The target is an endonuclease domain-containing protein.

Target sequence: MASNEFGAATARESTHNRARRLRRGMTHPERLLWSVLRNRGLGGLKFRRQCPIGSYVVDFYCHERRLVVEVDGESHEGQEKKDARRQEFLQEFGYQVFRVTNDEVLSNLEGVALGIAKAAGVMV

Starting minibinder sequence: SERERRKKRLKREYERALKQYQPAWVRIEDLVDNLEDKIARIRAAGGGGEGEREIRRATARFKREVEENTAKMEQAQIDMAEAKRKAQ

Modelled complex:
Amino acid sequence: MASNEFGAATARESTHNRARRLRRGMTHPERLLWSVLRNRGLGGLKFRRQCPIGSYVVDFYCHERRLVVEVDGESHEGQEKKDARRQEFLQEFGYQVFRVTNDEVLSNLEGVALGIAKAAGVMV
Amino acid sequence: SERERRKKRLKREYERALKQYQPAWVRIEDLVDNLEDKIARIRAAGGGGEGEREIRRATARFKREVEENTAKMEQAQIDMAEAKRKAQ
């Protein structure tokens, strides 16, 4: 009753609430990278998870730099074309895209973090 | 050509809506983080009756600002869909 005052259905259907639900399902490589990015841990920049941009939801986003960071699994033929369209859309609308693989995050987290810092134009 | 000008106009409509959407989303994320931080600080300081009242006031303001920014996001999504539909 009180929880239904006016916002419950709108809050459930909002893009914000959908993004929050997706954050609960992060993969292990994504959680590992988030441990570096969270709490302004990389160059003092604020990263946010599962940011909706147009019809896409990106893994990590820094608004100060308009920087999208994507953690991708193994590529397959159909996925390659879909990834290309996604990246073209983001770049067309002014977003910088930094893509890494699961394996790169798992095997070289420090190198991934340095690459993101370089893409964002910050010292580490 | 007129077709090229129409395409550019519709792309600008879409871009305008996207640029309204993003700041509203960012603001909502900040509102969530700020409220969570405030609640954590009050409870770490021992809370109490005054702490609980402050949490309630902050939560009420939070709800209002979330509603305002959610409305901006929803309108921007409508505008983006309309621009995309016109471009077809």

Every structure and every effect on binding described here comes from computation, and none has been measured.

## Step 1: D33N + K63E + E74G

With D33N + K63E + E74G, predicted affinity falls far below that of the starting design, our first reference. No reliable pose emerges. In the reference, binder D33 forms a salt bridge with target K46, while binder K63 and E74 only graze target E5 and T10. Losing the bridge could matter, as could placing flexible glycine in the second helix, but the three changes cannot be separated.

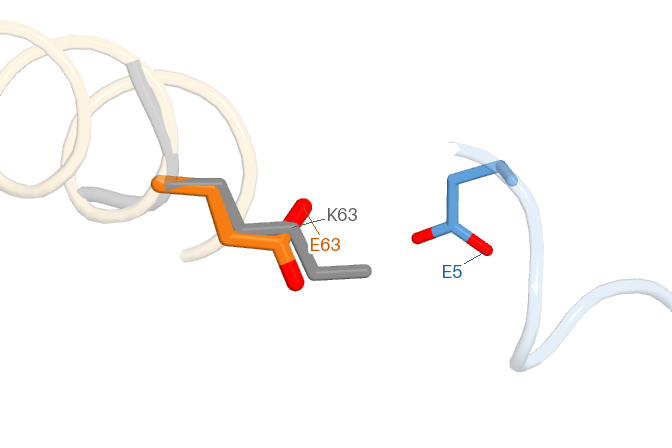
K63E near target E5, with the variant laid onto the earlier pose, the old side chain gray, the new one orange and the target blue. Here and below, any dashes link polar atoms that lie close in one sampled model; only those that persist from model to model count as bonds in the text.

## Step 2: W25N + D30A + K63N

The variant W25N + D30A + K63N ranks far lower and cannot be placed on the target with confidence. Binder W25 normally lies against target R48, C51 and P52, and binder D30 pairs with the charge of R48. Small, polar asparagine cannot cover the surface that tryptophan does, and alanine has no charge to offer. Either loss could contribute.

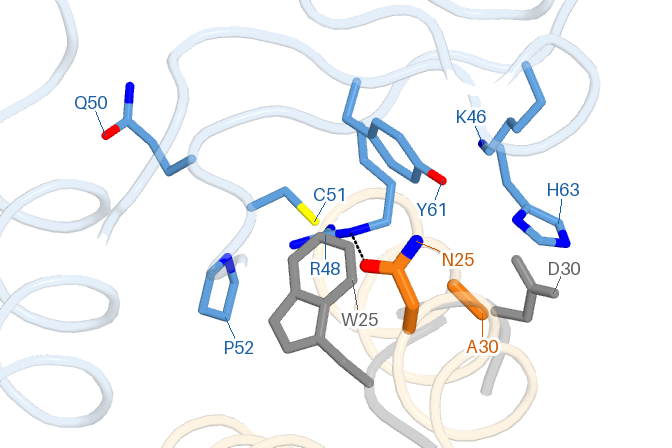
W25N and D30A beside target R48, C51, P52 and their neighbors.

## Step 3: E29R

E29R has a strongly negative predicted effect, leaving the pose uncertain. In the reference, binder E29 hydrogen-bonds to target H16, forms a salt bridge with R23 and rests against R48. The change puts a positive charge among target arginines, so repulsion is a likely explanation.

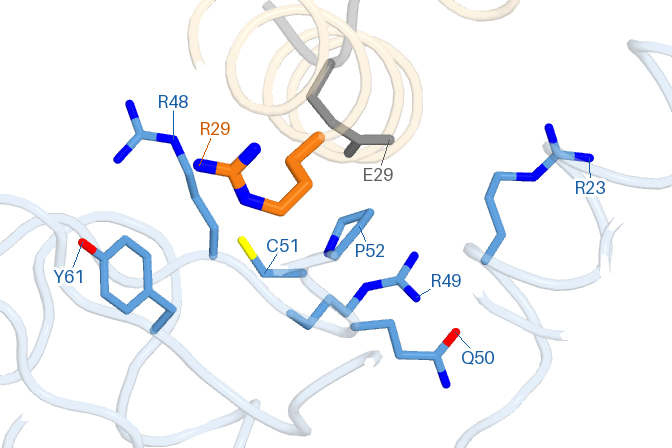
E29R with target R23, R48 and nearby residues.

## Step 4: E15G + Y21H + K63D

Together, E15G + Y21H + K63D are predicted to bind far better, and the variant becomes the reference. Binder G15 keeps only a trace of the glutamate's contact with target F93, while H21 sits against target P52 as the tyrosine did. Binder position 63 trades a faint contact with target E5 for one with R12. The pose shifts, and binder I28 and E29 lose their contacts with target H16.

An acid may suit the neighborhood of R12 better than lysine does, but the contacts do not explain so large a gain, and no single change can take the credit.

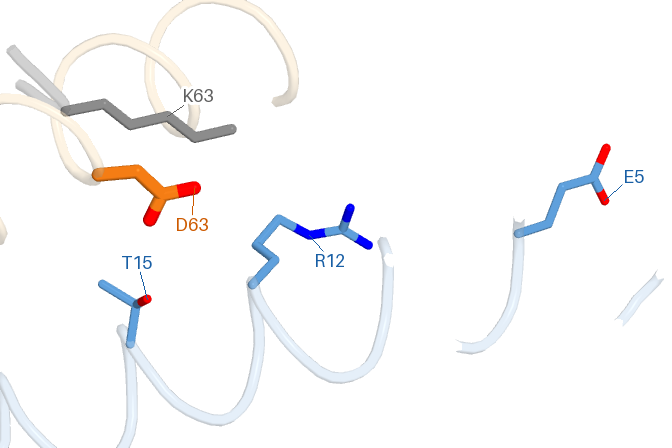
K63D near target E5, R12 and T15.

## Step 5: P23T

Predicted affinity rises with P23T, which is carried forward. Neither residue makes lasting contact with the target, yet the pose adjusts and binder E29 regains the packing against target R48 that it lost in step 4. Proline lacks the backbone NH needed for helical hydrogen bonding, so replacing it may let the binder's first helix present its interface residues more favorably.

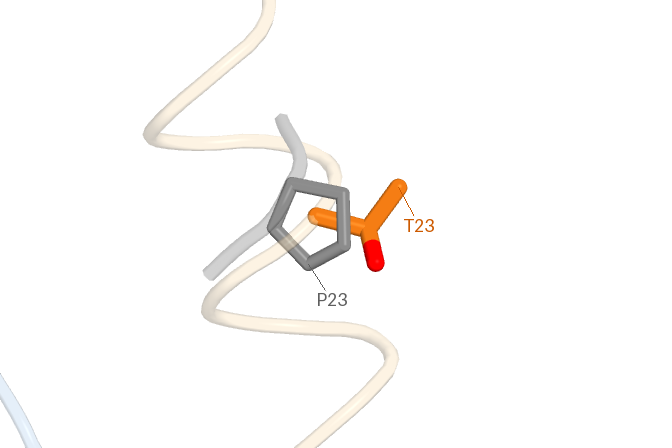
P23T, with no target residue close enough to be drawn.

## Step 6: E29N + D30E + D33N

By the score, E29N + D30E + D33N is far inferior to the reference. Binder N29 hydrogen-bonds to target R48, but the salt bridge to R23 is gone. In the shifted pose, binder E30 only brushes R48, and N33 gives up the bridges to target R20 and K46. This basic patch seems to need well-placed acids, and the longer glutamate at 30 does not reproduce the aspartate's pairing here.

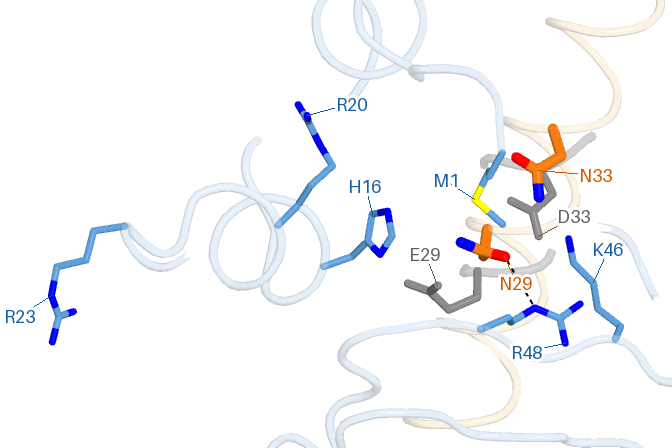
E29N and D33N facing target R20, R23, K46 and R48.

## Step 7: V26L + E29Y + E36L

V26L + E29Y + E36L leaves predicted affinity about level, so the reference stays. Binder L26 reaches beyond target H63 to R48 and Y61. Binder Y29 lies against target R48 and hydrogen-bonds to the backbone of R49. Meanwhile, the salt bridges from binder 29 to target R23 and from binder 36 to target R20 disappear. New packing may offset the lost charge pairs, which shows that position 29 need not always be acidic.

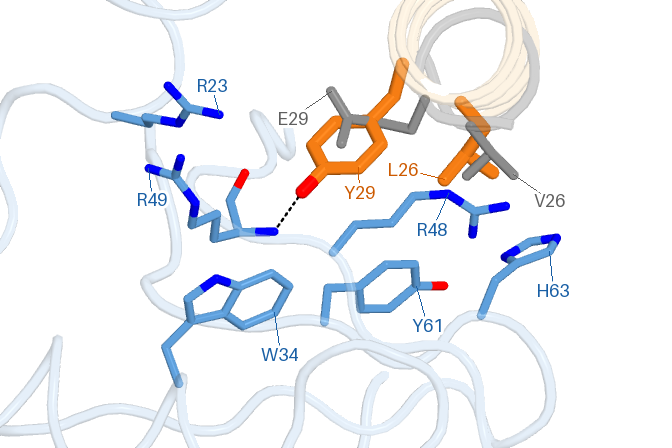
E29Y and V26L among target R23, R48, R49, Y61 and H63.

## Step 8: T59E

T59E ranks about the same and is not kept. Binder T59 has no persistent target contact, whereas glutamate forms a salt bridge with target R12. A charge pair exposed to water often gains little more than it costs in desolvation, which may be the case here.

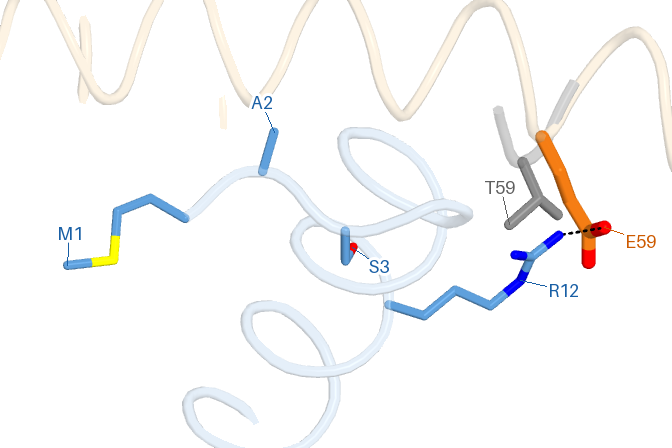
T59E near target R12 and residues M1 to S3.

## Step 9: D33R

D33R is predicted to bind much worse. Binder D33 bridges target R20 and K46. Arginine finds a hydrogen bond to target N39, but it loses those bridges and brings its positive charge close to K46. The pose shifts, moving binder L18 from target F93 to Y95. This isolated change is good evidence that the site prefers negative charge to positive.

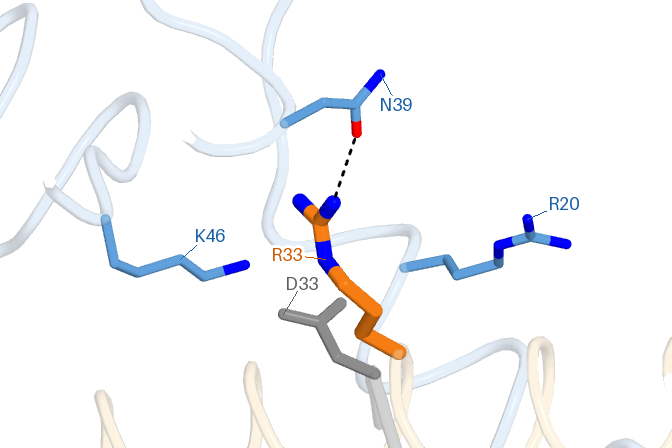
D33R with target R20, N39 and K46.

## Step 10: E52P

The predicted effect of E52P is neutral, and the reference is unchanged. Neither residue at this position in the binder's second helix holds a contact with the target. Even proline is tolerated, suggesting that the interface depends little on this spot.

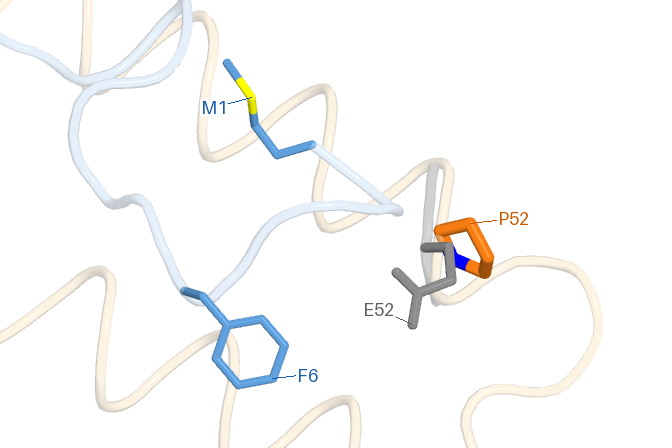
E52P near target M1 and F6.

## Step 11: G15D + E36L + R43Q

Predicted affinity falls steeply with G15D + E36L + R43Q, and no dependable pose is found. Binder E36 can no longer pair with target R20, while binder R43 had no stable contact to lose. Because E36L was tolerated in step 7, suspicion turns to G15D, which puts an acid beside target F93, where the starting design also had one. That fits step 4, but neither step isolates position 15.

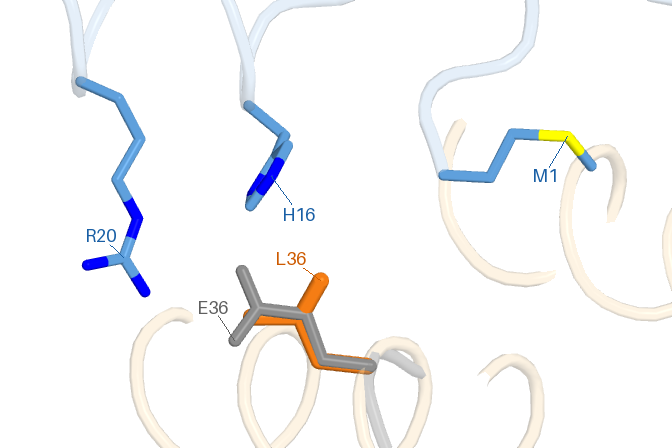
E36L near target H16 and R20, with the variant laid onto the earlier pose.

## Step 12: E52D

E52D ties with the reference by the score and is set aside. The pose moves, but the shorter acid, like the glutamate, has no regular partner on the target. Binder position 52 again appears permissive.

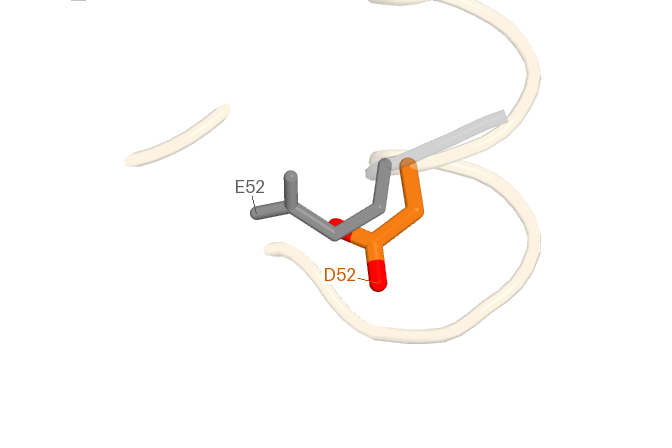
E52D, with the old binder laid onto the new pose and no target residue close enough to be drawn.

## Step 13: I55V + T59V + F62M

With I55V + T59V + F62M, predicted binding hardly changes, and the reference stands. Binder positions 55 and 59 stay clear of the target. Binder F62 had rested on target H16, a contact that methionine does not keep. In the shifted pose, binder W25 meets H16 instead, perhaps making up the difference.

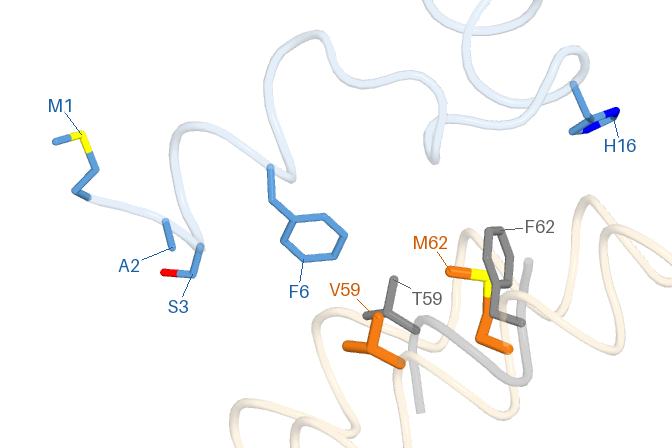
T59V and F62M with target F6, H16 and residues M1 to S3.

## Step 14: Q22L + D30P + V32M

Q22L + D30P + V32M ranks much lower. Binder Q22 had hydrogen-bonded to target Y61 and Y95, whereas leucine makes only glancing contacts. Binder P30 abandons the salt bridge with target R48, and M32 lies against target R20 and R23 in place of H16 and R20. The pose shifts, separating binder W25 from target R48, V26 from H63, and D33 from K46.

New salt bridges form elsewhere but evidently do not compensate. A proline within the main binding helix is a plausible cause, though it is not tested alone.

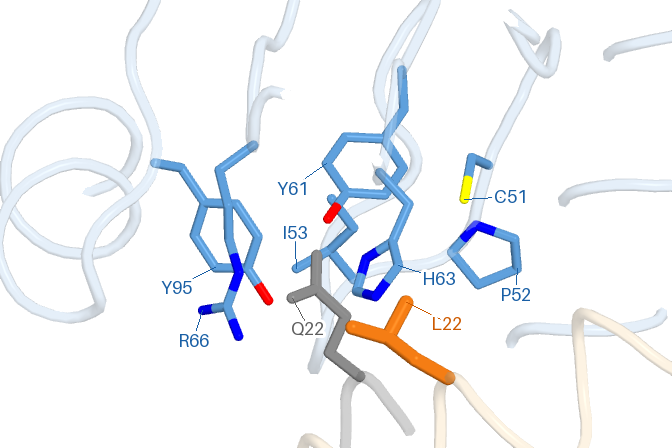
Q22L among target C51, P52, I53, Y61 and Y95.

## Step 15: L18R + Q22K + E52M

The predicted effect of L18R + Q22K + E52M is sharply negative, with no trustworthy pose. In the reference, binder L18 nestles against target I53 and F93, and Q22 against Y61 and Y95. Long, positively charged side chains probably fit poorly on this hydrophobic and aromatic surface, which also has target R66 nearby. E52M is a less likely cause, given the earlier tolerance at that position.

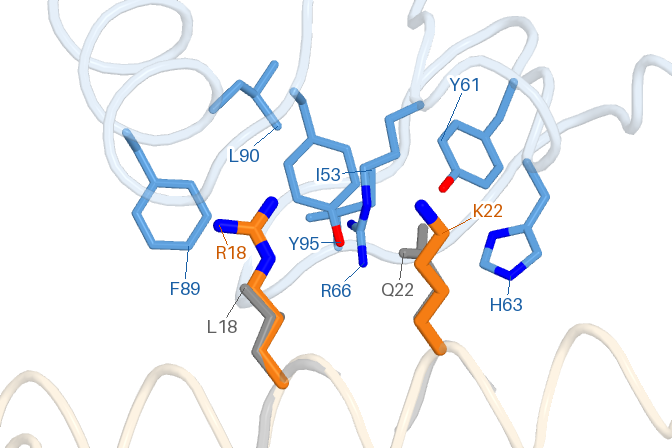
Q22K and L18R near target I53, Y61, R66, F89 and Y95, with the variant laid onto the earlier pose.

## Step 16: D30N + E52A + I55Y

D30N + E52A + I55Y is inferior by the score. Binder N30 reduces the salt bridge with target R48 to a hydrogen bond, although binder D33 now pairs with that arginine. Binder Y55 and I42 gain packing against target F6, which A52 skims. These additions may be worth less than the charge lost at position 30, though the combination leaves that unproven.

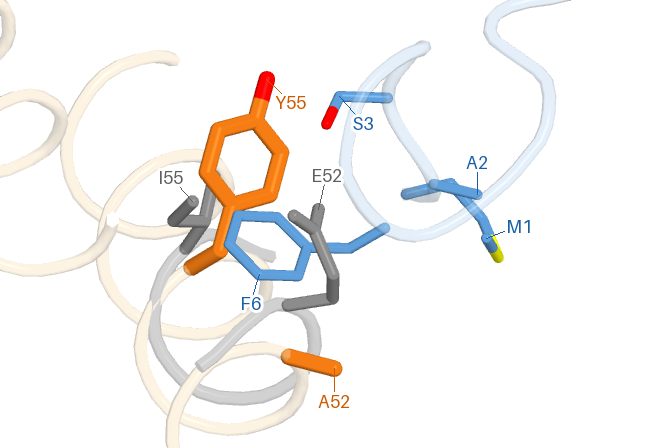
I55Y and E52A near target F6, with the old binder laid onto the new pose.

## Step 17: Q22V

Q22V is predicted to bind better and becomes the reference. Valine gives up the glutamine's hydrogen bonds to target Y61 and Y95 and fits against I53 and Y61. Binder L18 also gains contact with target F89, and V26 with Y61, while E29 loses its packing on R48.

A compact nonpolar side chain may let the helix settle more closely onto this patch. Leucine made little contact here in step 14, so size could matter, although its accompanying changes cloud the comparison.

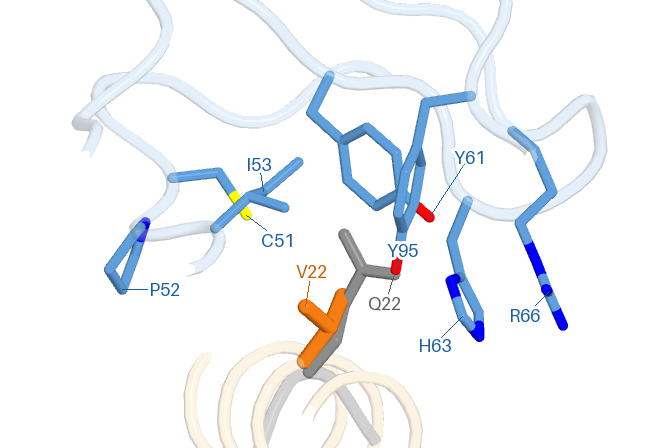
Q22V beside target I53, Y61 and Y95.

## Step 18: R56N

Predicted affinity holds roughly steady with R56N, which is not adopted. Neither side chain at binder position 56 engages the target consistently. Binder E29 loses its salt bridge with target R23 at no evident cost, suggesting, as in step 7, that this particular pair is dispensable.

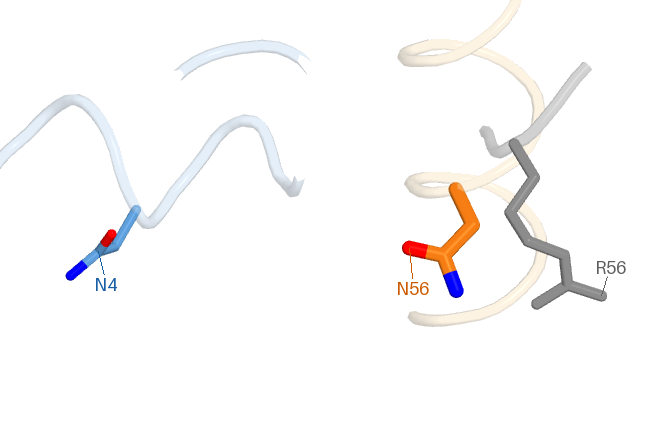
R56N near target N4.

## Step 19: F62E

F62E ranks alongside the reference and does not replace it. By now binder F62 has lost its earlier contact with target H16, and glutamate finds no lasting partner either. The tolerance of so different a residue suggests that this position contributes little in the current pose.

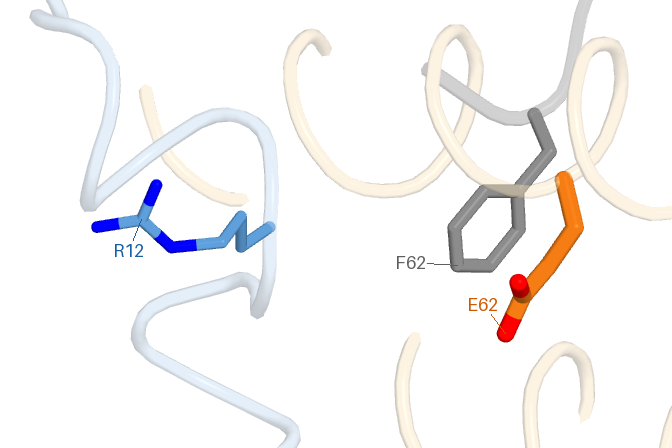
F62E near target R12.

## What the target wants

The best design is the one from step 17, carrying E15G + Y21H + Q22V + P23T + K63D. It is predicted to bind far better than the starting design, and its interface is modelled with confidence.

Final sequence: SERERRKKRLKREYGRALKQHVTAWVRIEDLVDNLEDKIARIRAAGGGGEGEREIRRATARFDREVEENTAKMEQAQIDMAEAKRKAQ

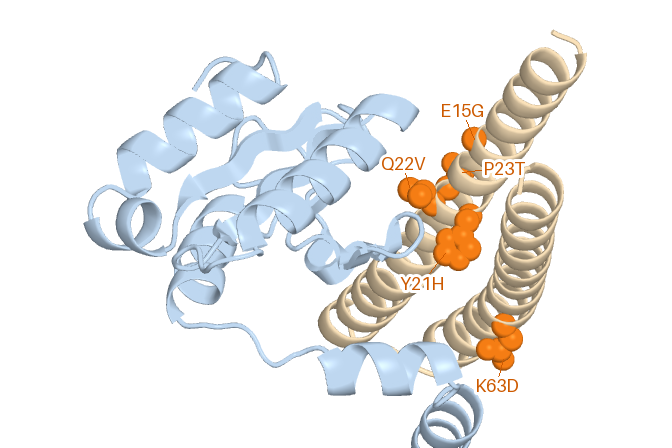
The final complex, with the target pale blue, the binder pale orange and the side chains that differ from the start shown as orange spheres.

The predictions favor a binder whose first helix spans two kinds of surface. On the hydrophobic part, binder Y14, L18 and V22 cover target I53, Y61, F89 and F93, with K11 pairing with target E92 at the edge. Nonpolar residues suit 18 and 22, with valine preferred to glutamine at 22. In the middle, the rings of binder H21 and W25 meet target P52, and W25 and V26 both lie against R48. A large aromatic at 25 appears worth keeping.

On the basic part, the predictions favor acids. Binder E29 pairs with target R20 and R23, D30 with R48, and D33 with R20 and K46, while binder I28 and V32 rest on target H16. Aspartate looks the safest choice at 30 and 33, whereas 29 can accept tyrosine in a suitable combination.

The clearest things to avoid are arginine at binder 29 or 33 and proline at 23. Combined changes also caution against proline at 30, an acid at 15, and positive charge at 18 or 22. Changes confined to the second helix make little predicted difference, even when they add a salt bridge.